Side-chain swaps in a minibinder against a lumazine-binding protein

The target is a lumazine-binding protein from the Chryseobacterium group.

Target sequence: MKIVFFLIMVLLTSNSCSAQNNIDFYYQDRTKATAIDSAAYKSYLENIPKEFLKKDDEVLLFFNNAAFIDDIITINGKSYNFENYTCGYRQIRIAKSEEKIKITSKKKESMEFNLKKGIDYIIINGGFDNKWSVTFSEYFPTMECL

Starting binder sequence: METVEEALEKLEKGVKKYKKGKDISREEVIKYAREVKKLKKEQGFSKKSKKILKRIFKAARGSDVYSNLYELEQ

Structure prediction before any mutation:
């Protein structure tokens, strides 16, 4: 019986059998960037204090605030509380040396994924139809609030 | 006066066209989404409206307008 091998493969990619099936991955190449994205990046560089800017040895996670309302998320063991709704992305820096992003949620199944070499921006959406949506982006993403 | 269901159907068509790369801009899709948000405030969502929104989420997966749809769920 190959159940033990299958369970080991699932555990290598997630903390539960359903977590591997609960992630959709997407990719945004540089050609999809717009002038609005470029303006948002300039604003980030100009308005974020220097000590909080993403360094070259970090990735920037973009959590969709509206998708995580009233949730408590851990990222590689560190907790983040999304108790107040705002539109837009909450930006969280993670060192590239961690190599893997492990996310737990009070409301959603846990998930984990590996960083991609050369991709510094990662959009995290979740919860619709019990699936995480993870987008690797070659450019600084933005969201215009409705 | 437009109903929220009519606005949702416009948004659905817009998202599908946008996802296929047809002649519709991201800005036009966002404009349709803003109209849905406005009409939701005025009229609320019925069970039918929620069902249409669920179809729109599915159609928008992987697109750069997907994140905006979570504001319509509020």
């Amino acid at each position: 019986m190959k159940i033990v091998f299958f369970l080991i493969m699932v555990l290598l990619t997630s903390n539960s059998c359903s977590a591997q099936n609960n992630i959709d991955f997407y990719y945004q190449d540089r050609t999809k960037a717009t002038a609005i994205d470029s303006a948002a990046y300039k604003s980030y560089l100009e308005n974020i204090p220097k000590e909080f800017l993403k360094k070259d040895d970090e990735v920037l996670l973009f959590f969709n605030n509206a998708a995580f309302i009233d949730d408590i998320i851990t990222i590689n063991g560190k907790s983040y509380n999304f108790e107040n709704y705002t539109c837009g992305y909450r930006q969280i820096r993670i060192a590239k040396s961690e190599e893997k992003i492990k996310i737990t949620s009070k409301k959603k199944e846990s998930m984990e994924f590996n960083l991609k070499k050369g991709i510094d921006y990662i959009i995290i959406n979740g919860g619709f139809d019990n699936k995480w949506s993870v987008t690797f982006s070659e450019y600084f993403p933005t969201m215009e609030c409705l | 006066m437009e109903t929220v269901e009519e606005a949702l159907e416009k948004l659905e068509k817009g998202v599908k066209k946008y996802k296929k790369g047809k002649d519709i801009s991201r800005e036009e899709v966002i404009k349709y989404a803003r109209e849905v948000k406005k009409l939701k405030k005025e009229q609320g969502f019925s069970k039918k409206s929620k069902k249409i929104l669920k179809r729109i989420f599915k159609a928008a997966r992987g697109s750069d307008v997907y994140s905006n749809l979570y504001e319509l769920e509020q």

All the structures and binding effects described here are predicted by computation, and none has been measured.

1. We begin with the binder swaps R61Y and Q74I, and predicted affinity falls sharply. Both sit in loops, where R61 forms salt bridges with target D24 and D129, and Q74 hydrogen-bonds to the backbone of target A66. Losing these polar side chains may matter, but the variant cannot be placed reliably. The starting binder remains our working design.

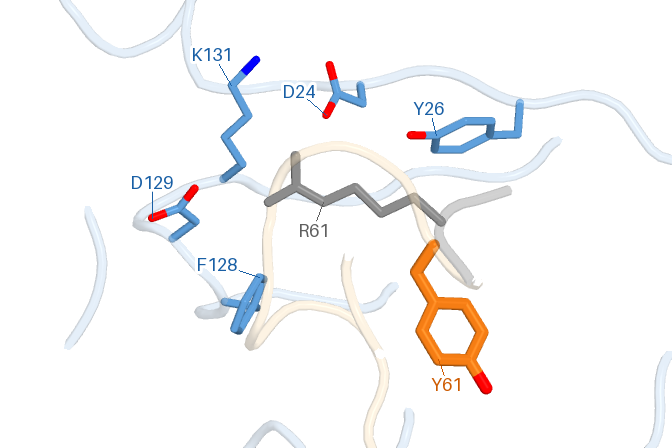
R61Y overlaid on the earlier pose near target D24, F128 and D129, with the old side chain gray, the new one orange and target residues blue. Only one of the repeated predictions is pictured each time, with dashes for its possible hydrogen bonds; the text goes by what most predictions agree on, which may be fewer bonds.

2. With F57Y and S67E, computed binding goes far down. Position 57, in helix 3, still lies against target F128, and position 67, in helix 4, keeps its hydrogen bonds to target N64, Y89 and N125. The longer glutamate also reaches target M143, while binder Y66 loses target N125, which may indicate crowding.

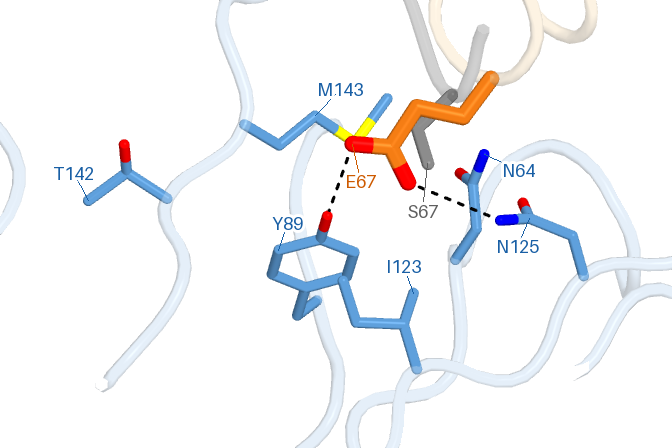
S67E among target N64, Y89, N125 and M143.

3. R34K and R61Q leave predicted binding essentially unchanged. In helix 2, lysine trades a hydrogen bond to the backbone of target C145 for a salt bridge with target E144. Q61 gives up the arginine's salt bridges, so these are either dispensable or compensated. We keep neither swap.

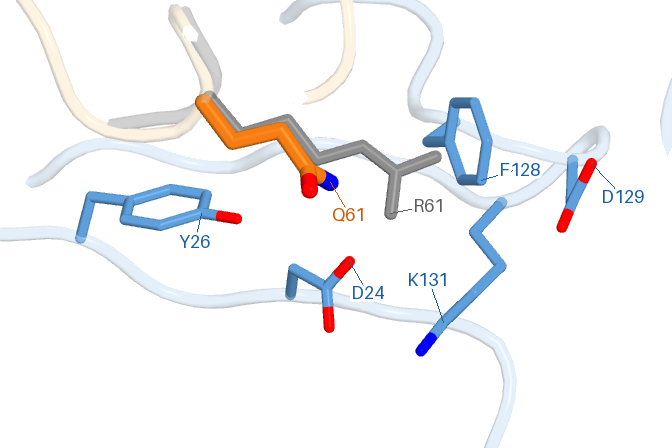
R61Q beside target D24, Y26, F128 and D129.

4. Next come I30Q and N68S, and predicted affinity falls. In helix 2, position 30 moves its contact from target L146 to E144. In helix 4, serine keeps the hydrogen bond to the target's E144 backbone but loses M143. Poorer cover of nonpolar target side chains is a plausible cause.

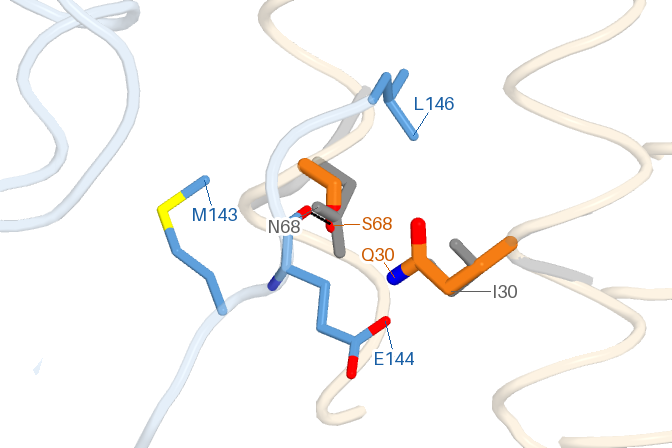
N68S and I30Q with target M143, E144 and L146.

5. F57L and E71Q together improve predicted binding. Leucine still rests against target F128. In helix 4, Q71 keeps target L146, exchanges target C87 for A66, M143 and C145, and adds a hydrogen bond to the target's E144 backbone. An amide can donate hydrogen bonds where a carboxylate cannot, which may help, although neither swap is tested alone. Both enter the working design.

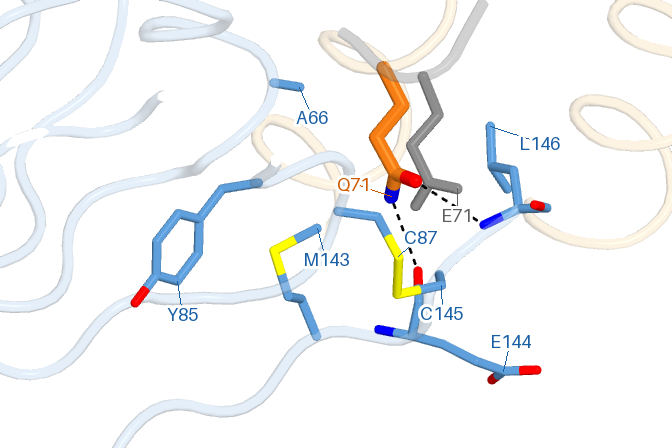
E71Q surrounded by target A66, M143, E144, C145 and L146.

6. On that new background, S67H and Q71N greatly reduce predicted binding. Histidine meets target I123 but loses serine's hydrogen bonds to target N64 and Y89. Asparagine bonds to target N64 and abandons the target's tail, M143 to L146, presumably because its amide has less reach.

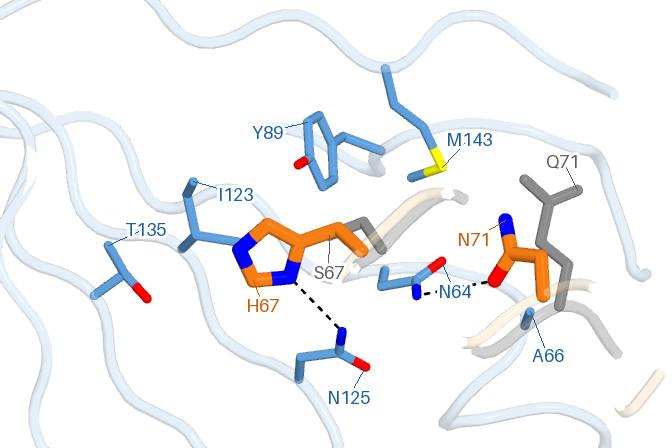
S67H and Q71N near target N64, Y89, I123 and N125.

7. Computed binding goes down steeply with Y66I and N68H. In helix 4, Y66 lies against target N125 and hydrogen-bonds to the target's G126 backbone, whereas isoleucine only grazes N125. Histidine keeps its bond to target E144 and adds packing, so the missing tyrosine seems the likelier cause.

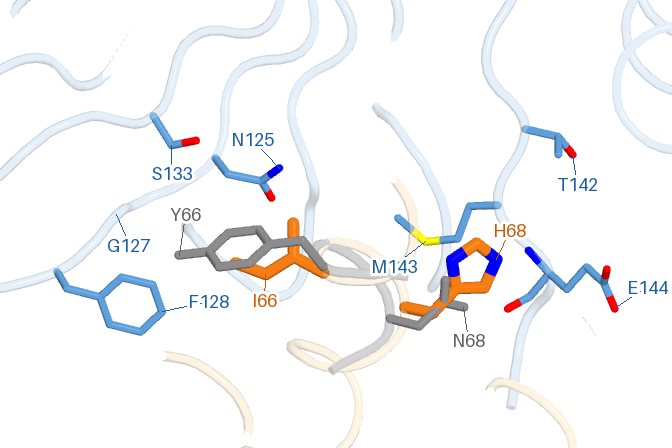
N68H and Y66I with target N125, M143 and E144.

8. This variant pairs Y70R with Q71Y, and predicted affinity falls a long way. The swaps remove a helix 4 ring that covers target A66, A67 and G126, plus the amide that holds the target's tail. No dependable pose emerges, so new contacts cannot explain the result.

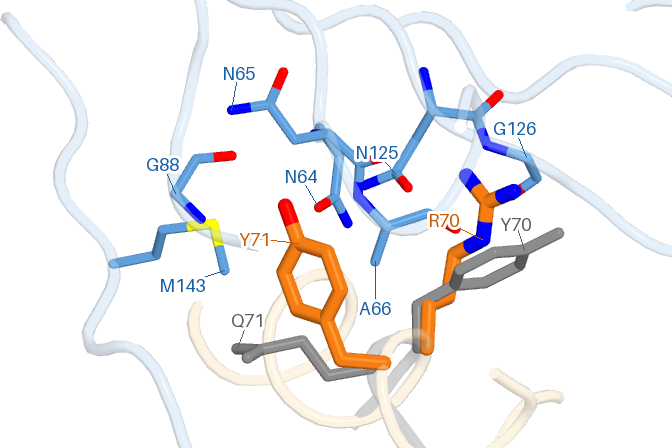
Q71Y and Y70R superimposed on the earlier pose, near target N64, A66, G126 and M143.

9. With R34E and K54H, predicted binding is reduced. In the working design, R34 forms a salt bridge with target E144, and K54, in helix 3, forms one with target D129. Both disappear, and E34 hardly reaches target C145 and L146. Glutamate may also be repelled by the acidic tail.

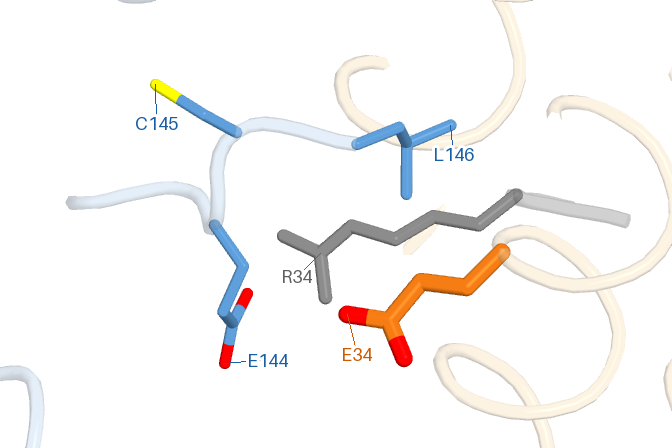
R34E next to target E144, C145 and L146.

10. Y66V and Y70R send computed binding far down. Valine only brushes target N125 and loses the bond to target G126. Arginine bonds to that backbone and meets target F128, but leaves target A66 and A67. These new contacts apparently cannot replace what the tyrosines provide.

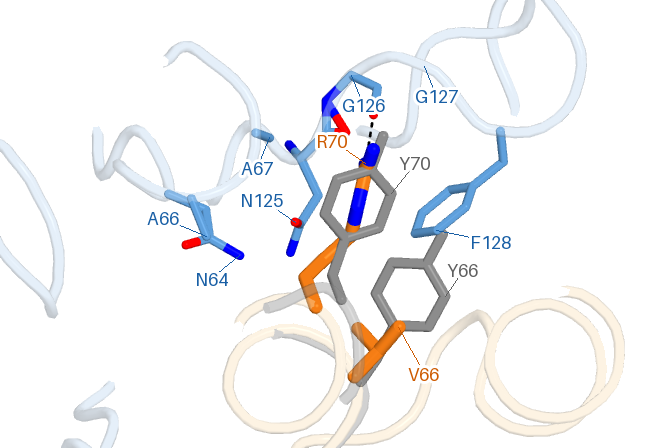
Y70R and Y66V near target A66, N125, G126 and F128.

11. Predicted affinity falls sharply for the loop swaps G62W and Q74Y. Tryptophan settles against target Y26, and tyrosine retains target A66 and I69. Elsewhere, binder S67 loses target M143, and binder Q71 loses target A66 and C145, suggesting that the added bulk disturbs helix 4.

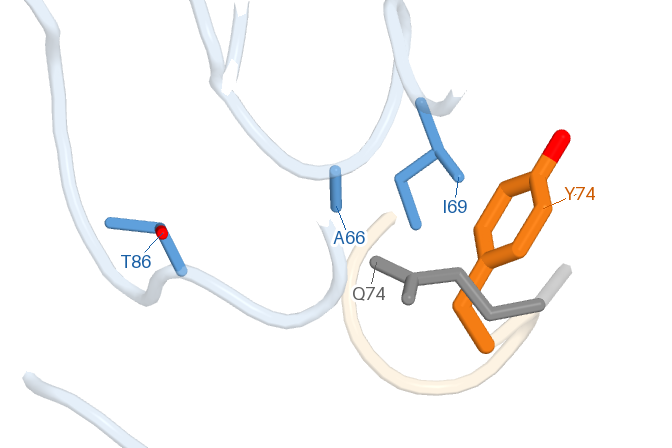
Q74Y beside target A66, I69 and T86.

12. Now take Y66N and Y70D: predicted binding is strongly reduced. N66 makes only glancing contact with target N125 and S133. D70 hydrogen-bonds to target N64 but gives up the ring's packing. Both side chains may be too short for this surface.

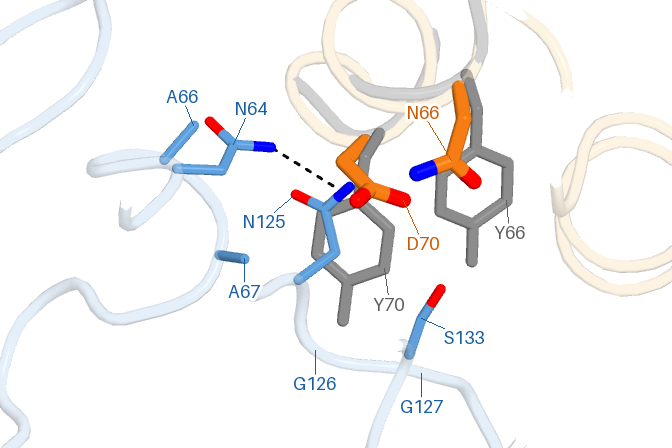
Y70D and Y66N with target N64, N125, G126 and S133.

13. For R34F with G62F, computed binding goes down heavily. Phenylalanine cannot reproduce arginine's polar bonds to target E144 and C145, and replacing glycine may strain the loop near target Y26. The variant's placement is too uncertain to confirm either idea.

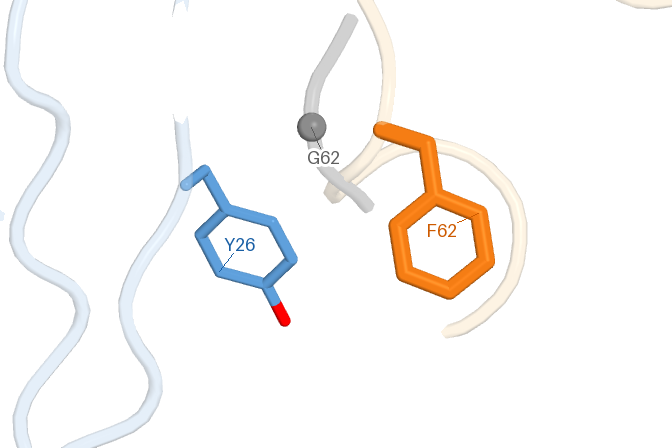
G62F overlaid on the earlier pose beside target Y26.

14. A33L and R34M bring a large fall in predicted affinity. A33, in helix 2, touches target L146, but leucine finds no stable contact. Methionine keeps L146 without arginine's polar bonds. The binder shifts and its L72 also loses L146, so the fit around that target residue seems disrupted.

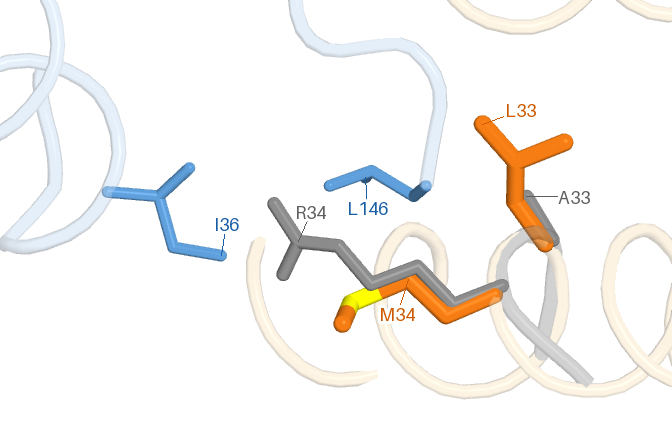
R34M and A33L near target I36 and L146, with the old binder laid onto the new pose.

15. Predicted binding is much reduced by S63Q and Q71Y. Loop position 63 only skims target Q28 either way. Y71 hydrogen-bonds to the backbone of target G88 in place of target E144 and L146, which probably loosens the hold on the tail.

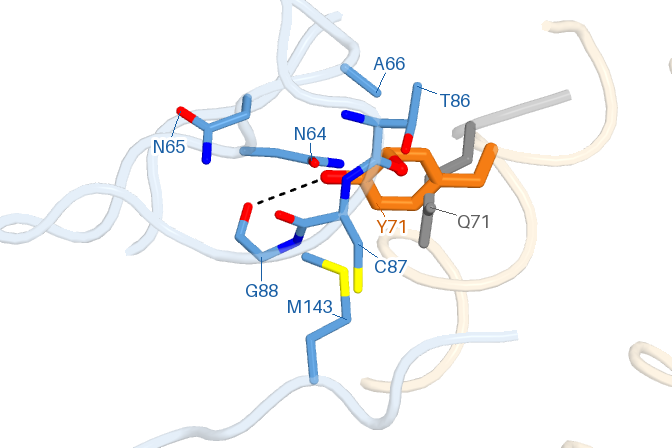
Q71Y among target A66, C87, G88 and M143.

16. With I30K and R34P, computed binding goes down sharply. K30 gains a salt bridge to target E144, while P34 keeps only the packing against target L146. Proline lacks arginine's polar reach and may also distort helix 2.

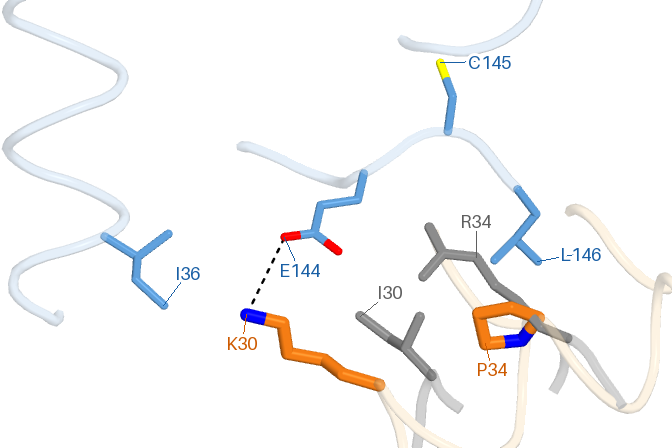
R34P and I30K near target E144, C145 and L146.

17. Combine N68S with Y70E, and predicted affinity rises. Serine hydrogen-bonds to both the backbone and the side chain of target E144. Glutamate replaces ring packing with hydrogen bonds to target N64, N125 and the G126 backbone, perhaps reaching what aspartate in variant 12 cannot. N68S also appears in the poorer variant 4, with another partner and background, so the credit belongs to the pair. Both swaps are kept.

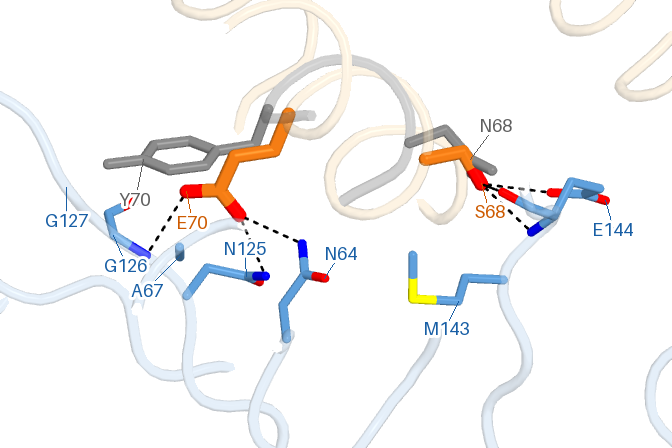
Y70E and N68S with target N64, N125, G126 and E144.

The best design overall carries F57L, N68S, Y70E and E71Q, and its predicted binding is greatly improved over the start.

Final binder sequence: METVEEALEKLEKGVKKYKKGKDISREEVIKYAREVKKLKKEQGFSKKSKKILKRILKAARGSDVYSSLEQLEQ

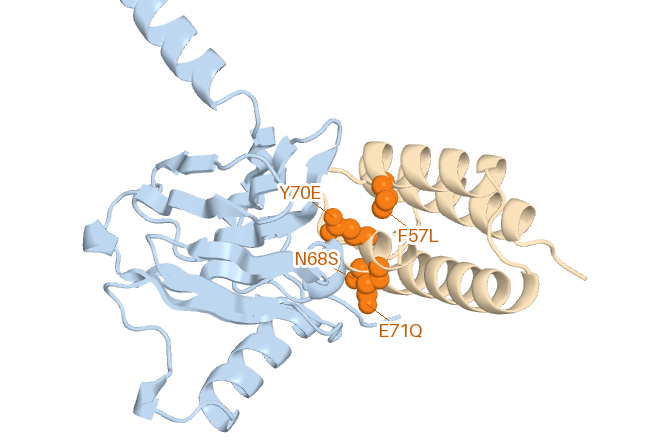
The final complex, with the target pale blue, the binder pale orange and the changed side chains as orange spheres.

What does this target want from a binder? The predictions favor a helix 4 rich in hydrogen bonds: tyrosine at 66 for target N125 and G126, a small serine at 67 for target N64, Y89 and N125, and serine at 68 for target E144. They also favor longer polar side chains at 70 and 71, with glutamate spanning target N64, N125 and G126, and glutamine reaching the tail. Around these, binder A33, R34, K37 and L72 enclose target L146, binder K54, L57, K58 and R61 cover target F128, and binder R26 pairs with target D37 and E144.

Because every swap comes with a partner, the cautions are inferences. The predictions disfavor bulk at binder positions 33, 62, 67 and 74, shorter side chains at 66, asparagine or tyrosine at 71, and loss of the positive charge at 34.